User: The target is peptidyl-prolyl cis-trans isomerase.

Target sequence: MSNEKMTFHLDTGDVEIKLRPDLAPNHVARITELAAEGFYDGVVFHRVIAGFMAQGGDPTGTGMSGSDKPDLDQEFSKEPHVEGTCSMARTMDPNSANSQFFICLDDAGFLDGQYTVWGEVTSGMEAVHALPKGEPPAQPGAIKSVTLG

Starting minibinder sequence: QNLRRVERTLVLEAPKEYGEEARKLLLFLKGLGEFPGFELKITEETEEIVRFRVTVSAEVDEEELEEMEDEMDEYMEDMEEEFEKFLEKLRQ

Model: All structures and outcomes discussed here are computed predictions, unverified by measurement.

User: In the binder's first helix, Leu32 rests against the target's loop residues Arg90 and Thr91. What does L32F do?

Model: Predicted binding is essentially unchanged, so the starting sequence remains the template. The ring also reaches target Met92, but binder Met79 loses that contact, perhaps cancelling any gain.

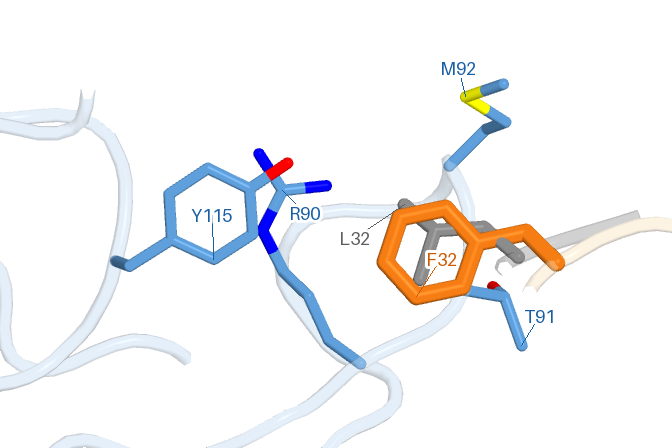
L32F beside target Arg90, Thr91 and Met92, with the old side chain gray, the new one orange and target residues blue. Only one of the repeated predictions is pictured each time, with dashes for its possible hydrogen bonds; the description keeps to bonds found in a majority of the models.

User: What about L32A, beside the same target pair?

Model: This change is expected to help, and the design becomes the template. Alanine touches target Thr91 and Met92. A small side chain may fit this loop more easily than leucine or phenylalanine.

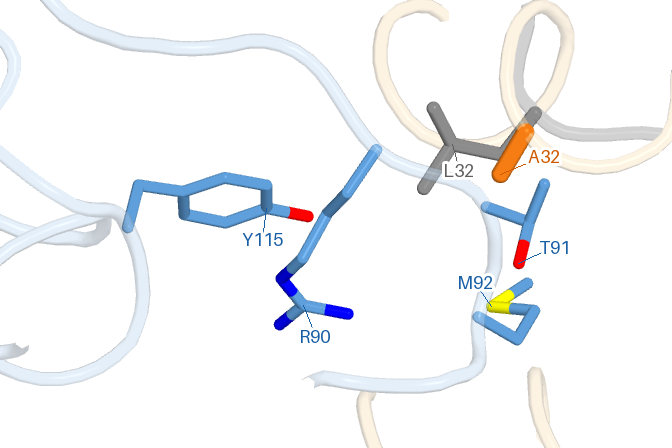
L32A with target Arg90, Thr91 and Met92.

User: Binder Glu34, in a loop, contacts target Met64. How does E34T fare?

Model: It comes out about level in the prediction and is not kept. Threonine has no stable target contact, suggesting that the glutamate's contributes little.

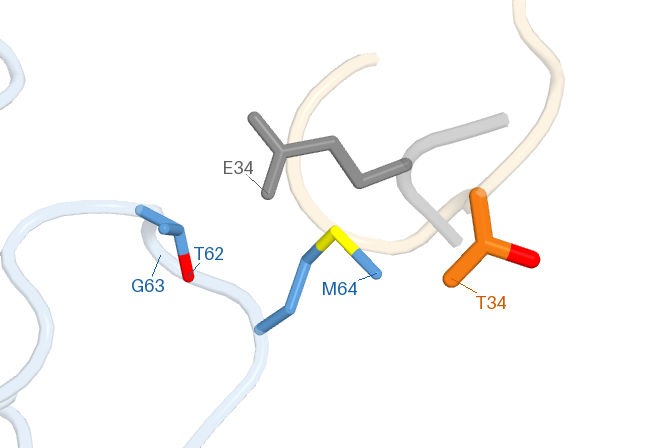
E34T near target Thr62, Gly63 and Met64.

User: In the first helix, binder Phe28 sits among target Phe52, Met53, Phe102, Leu111 and Tyr115, its backbone hydrogen-bonded to Arg47. Binder Leu29 meets target Met92. What about F28M with L29I?

Model: The modelled interface improves, and both changes enter the template. Met28 keeps those target partners except Met53 and Arg47, while Ile29 still meets Met92. Nearby contacts shift, with binder Leu27 gaining target Ile49. Flexible methionine may settle better into this hydrophobic pocket, though either change could be responsible.

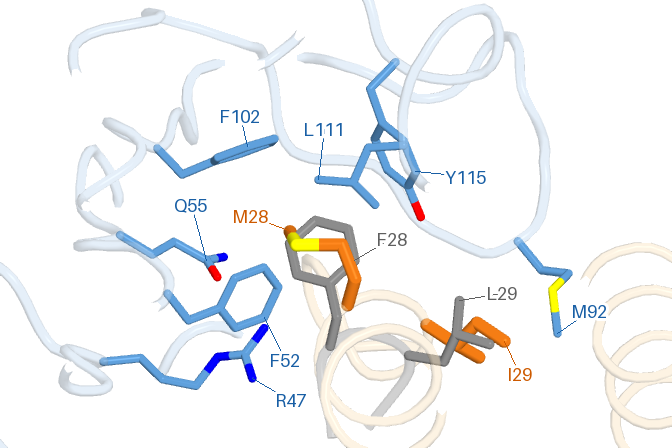
F28M and L29I with target Phe52, Met92, Phe102 and Tyr115.

User: Binder Lys24, in the first helix, lies against target Phe52 and Phe110 and hydrogen-bonds to Gly51's backbone. Binder Ala32 now touches target Ala89 and Arg90, sharing a backbone hydrogen bond with the latter, while binder loop residue Gly33 grazes the target. What if K24Y, A32D and G33M are combined?

Model: Predicted binding is reduced, so the template stands. Tyr24 and Asp32 still touch the target but lose those hydrogen bonds, and Met33 finds no steady partner. Crowding a charge against the target loop may be costly, but no change is isolated.

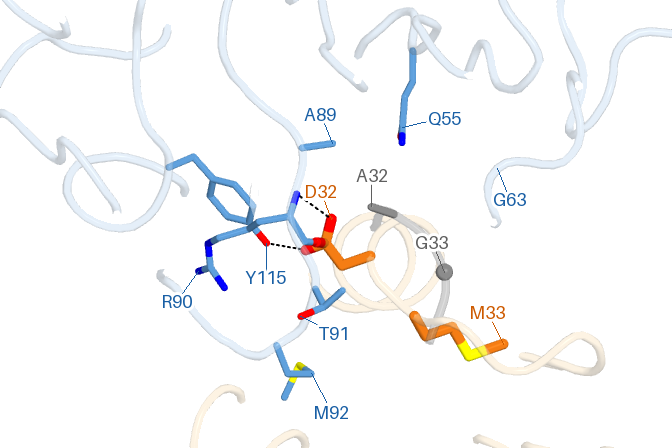
A32D and G33M with target Ala89, Arg90 and Thr91.

User: Binder Glu21, in the first helix, contacts target Phe110. Binder Glu34 now only brushes the target, and Lys85, in the second helix, has no stable partner. How about E21D, E34N and K85R?

Model: This design comes out ahead in the prediction and becomes the template. Asp21 retains target Phe110, Asn34 rests on target Met64, and Arg85 hydrogen-bonds to target Gln114. Arginine's reach may help, though the credit belongs to the group.

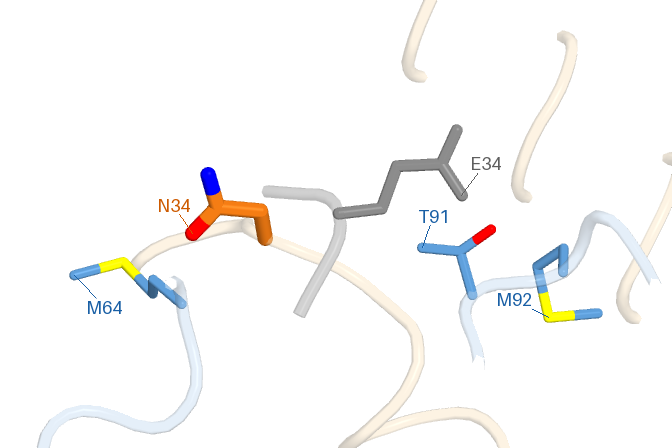
E34N beside target Met64, Thr91 and Met92.

User: Binder Met28 occupies the hydrophobic pocket, while second-helix Asp78 touches target Met92 and Arg85 bonds to target Gln114. What follows from M28Q, D78K and R85K?

Model: Together they are expected to hurt and are dropped. Gln28 loses target Met53 and Phe102 while gaining Leu111, Lys78 keeps its contact, and Lys85 loses the hydrogen bond. That loss and a polar amide in an oily pocket are both plausible causes.

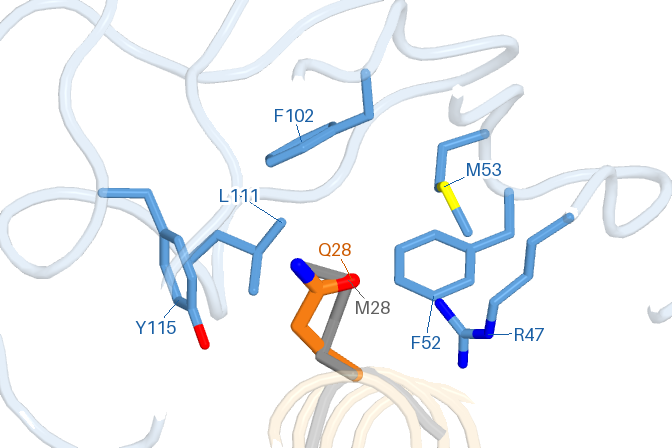
M28Q among target Phe52, Met53, Phe102 and Leu111.

User: Binder Leu25, in the first helix, leans on target Phe110. What does L25M do?

Model: The modelled interface deteriorates, so leucine stays. Methionine touches the same ring, and binder Ala32 loses target Met92 while other contacts form. These shifts do not clearly explain the result.

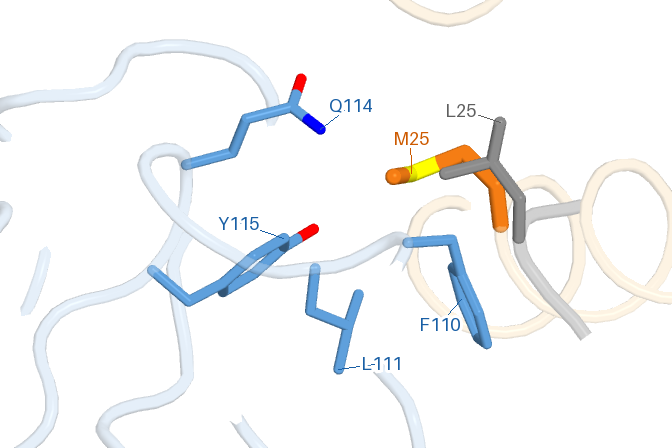
L25M near target Phe110, Leu111 and Gln114.

User: And K24W, replacing the lysine that spans target Gly51, Phe52 and Phe110?

Model: Predicted binding is sharply reduced, and the change is discarded. Tryptophan keeps both phenylalanines but loses the hydrogen bond. It also touches target Ile49, which binder Leu27 loses, so its bulk may disturb neighbouring packing.

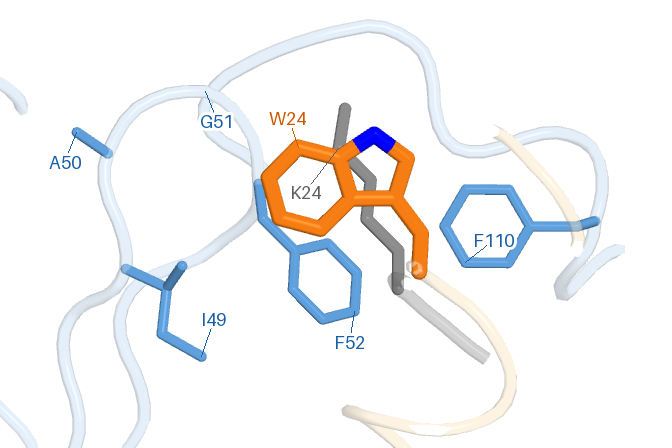
K24W with target Ile49, Gly51, Phe52 and Phe110.

User: What about K24Y at that site, plus N34Y where the binder meets target Met64?

Model: Predicted binding is about the same, leaving the template in place. Tyr24 lacks the hydrogen bond but lies against target Ile49, Gly51, Phe52 and Phe110, and Tyr34 keeps Met64. Broader packing may compensate for the bond.

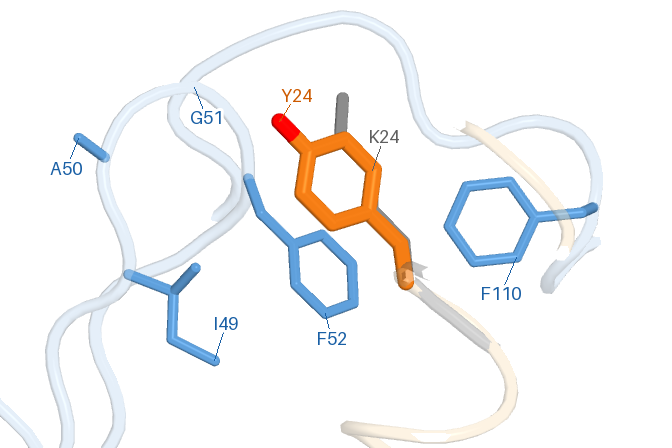
K24Y with target Ile49, Gly51, Phe52 and Phe110.

User: In the binder's second helix, Met79 grazes target Met92, and Glu82 skims target Arg90, Met92 and Gln114. How do M79W and E82D fare?

Model: They come out far behind in the prediction, and neither is kept. Trp79 remains marginal, while Asp82 settles against target Met92. The contacts leave the large drop unexplained.

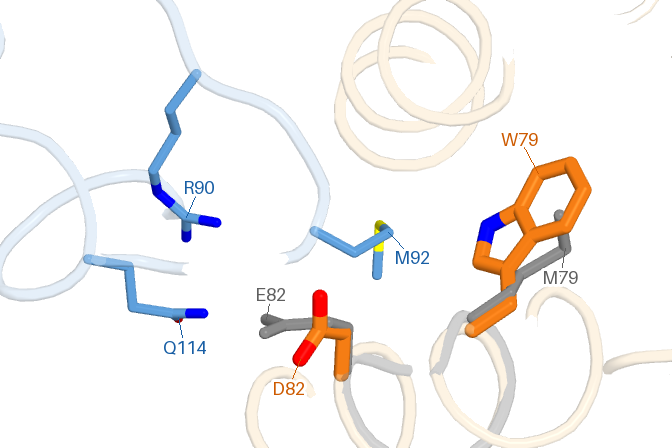
M79W and E82D near target Arg90, Met92 and Gln114.

User: Binder Asp21 and second-helix Phe86 both touch target Phe110, while binder Arg85 bonds to target Gln114. What about D21M, R85H and F86H?

Model: The modelled interface deteriorates greatly, so the template holds. Met21 keeps its contact, His85 loses the hydrogen bond, and His86 trades target Phe110 for Gln114. Binder Lys89 also loses its bond to target Asp112's backbone. The second helix probably loses its grip, though the changes act together.

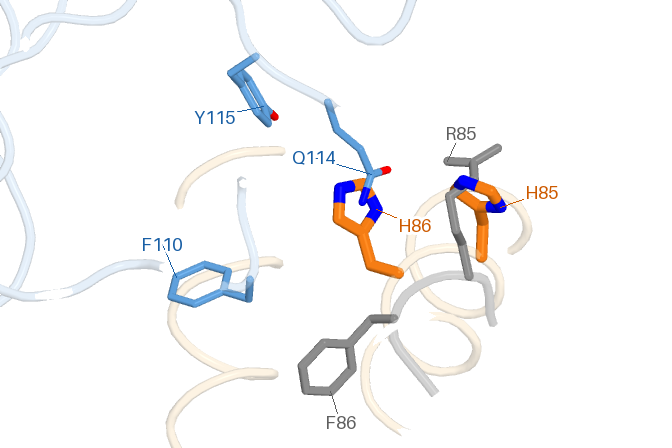
R85H and F86H with target Phe110, Gln114 and Tyr115.

User: Suppose K24F replaces the lysine bonded to target Gly51, and I29L restores leucine beside target Met92?

Model: The design is roughly level in the prediction and is not adopted. Phe24 touches the same four target residues as the tyrosine paired with N34Y, and Leu29 keeps Met92. Again, a single ring may offset the missing bond.

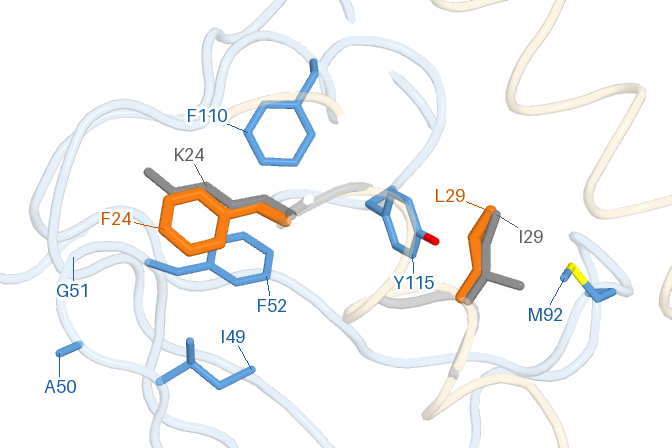
K24F and I29L with target Gly51, Phe52, Met92 and Phe110.

User: Binder Asp21 and Asp78 contact target Phe110 and Met92, respectively. What do D21L and D78L do?

Model: They are expected to hurt, so both aspartates stay. The leucines keep the same partners, offering no clear explanation. These positions may be partly exposed to water, which would favor polar side chains.

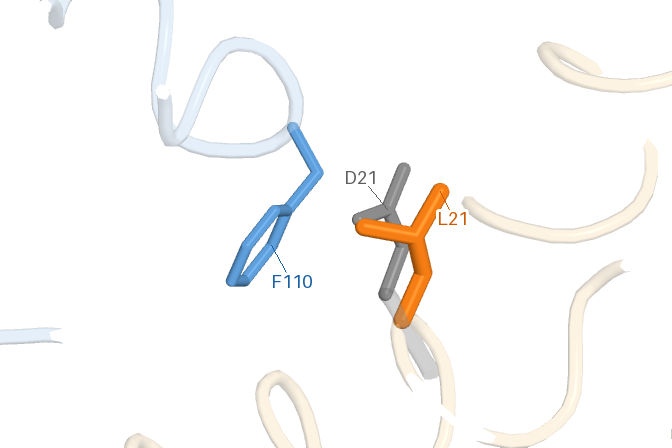
D21L beside target Phe110.

User: Binder Lys24 and Leu25 share target Phe110. What happens with K24G and L25E?

Model: Predicted binding is greatly reduced, and the pair is rejected. Both positions now only graze the target, and the bond to its Gly51 disappears. Removing one side chain and charging the other probably strips nonpolar cover from the aromatic patch.

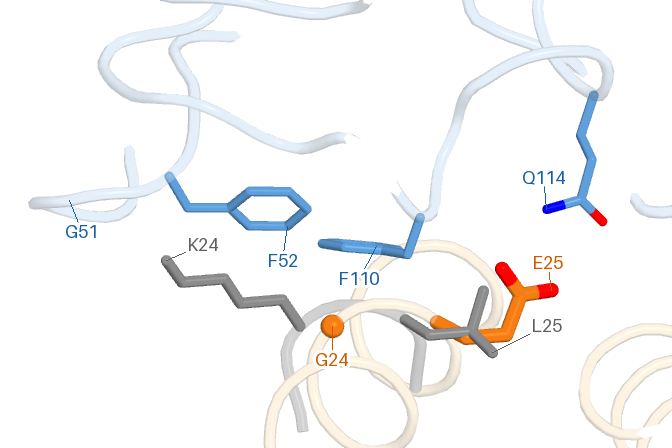
K24G and L25E with target Gly51, Phe52 and Phe110.

User: How does K24V alone compare with lysine's hold on target Gly51, Phe52 and Phe110?

Model: It falls far behind in the prediction, so lysine remains. Valine touches both rings but seems too short to replace the lost hydrogen bond with wider packing.

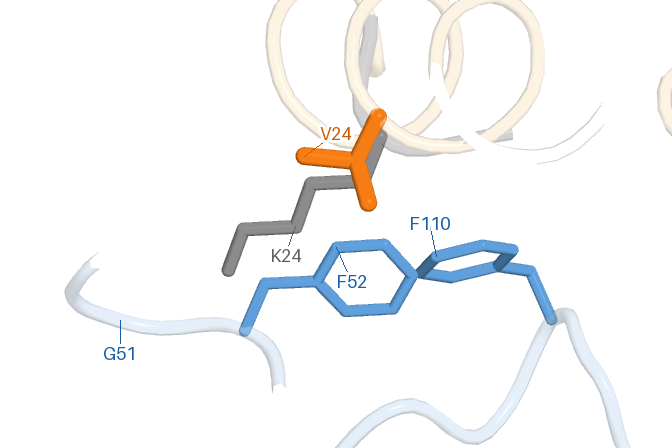
K24V with target Gly51, Phe52 and Phe110.

User: And K24L there, with A32I where the binder touches target Thr91 and Met92?

Model: This pair is expected to hurt substantially and is not kept. Leu24 retains the rings without the hydrogen bond. Ile32 contacts target Ala89, Arg90, Thr91 and Gln100, while binder Lys30 loses its salt bridge to target Glu135. Added bulk at 32 may shift the helix, but either change could be responsible.

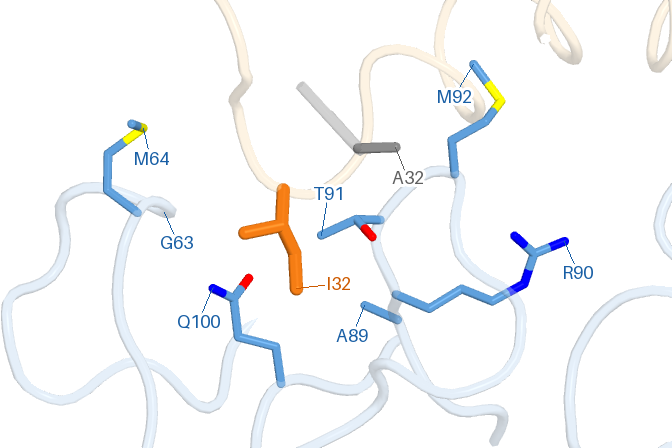
A32I among target Ala89, Arg90, Thr91 and Gln100.

User: Binder Leu27, in the first helix, touches target Ile49 and hydrogen-bonds through its backbone to target Arg47. Binder Tyr75, in the second, meets target Met92. What about L27E with Y75F?

Model: The modelled interface deteriorates, and the template is retained. Both positions keep their contacts. Glu27 adds a salt bridge to target Arg47 but sits near target Glu135, so repulsion may outweigh the gain. Losing tyrosine's hydroxyl could also matter.

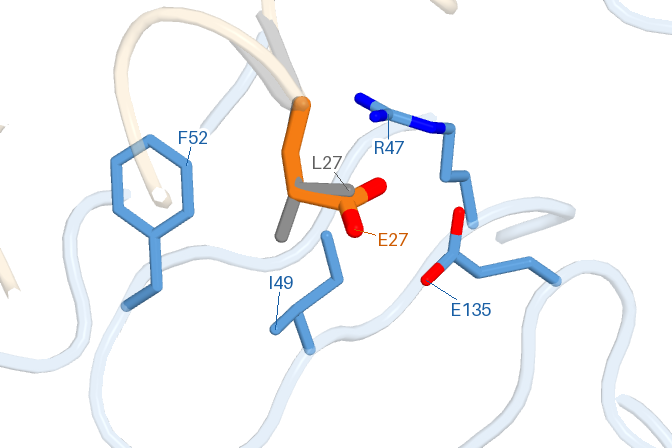
L27E with target Arg47, Ile49 and Glu135.

User: Which design is best overall?

Model: The template carrying E21D, F28M, L29I, L32A, E34N and K85R. Its predicted binding is greatly improved over the start, and its interface is modelled with confidence.

Final sequence: QNLRRVERTLVLEAPKEYGEDARKLLLMIKGAGNFPGFELKITEETEEIVRFRVTVSAEVDEEELEEMEDEMDEYMEDMEEEFERFLEKLRQ

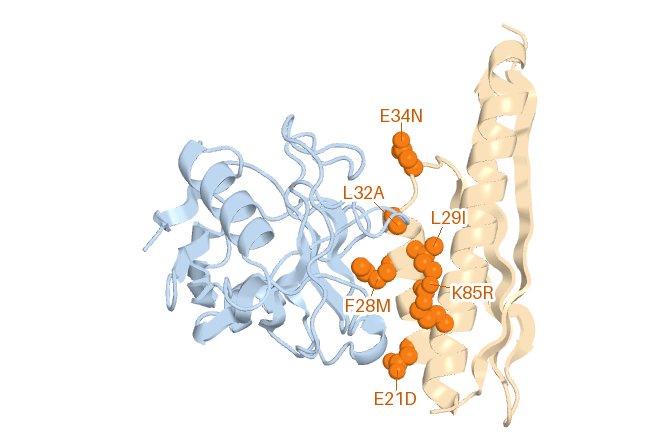
The final complex, with the target pale blue, the binder pale orange and side chains that differ from the start as orange spheres.

User: What does this target want from a binder?

Model: The predictions favor a first helix with hydrophobic Met28 in the pocket formed by target Phe52, Met53, Phe102 and Tyr115. Around it, binder Leu25, Leu27 and Ile29 cover target Phe110, Ile49 and Met92, and a small alanine suits position 32. Binder Lys24 combines packing with a hydrogen bond to target Gly51, and phenylalanine or tyrosine at best matches it in combined changes.

On the second helix, they favor aromatic Phe86 against target Phe110, with the long donors Arg85 and Lys89 reaching target Gln114 and Asp112, although this evidence comes from grouped changes.

They disfavor tryptophan or valine at binder position 24 and methionine at 25. Combined changes also caution against a polar residue at 28, acids at 25, 27 or 32, isoleucine at 32, hydrophobic replacements at 21 and 78, and M79W with E82D.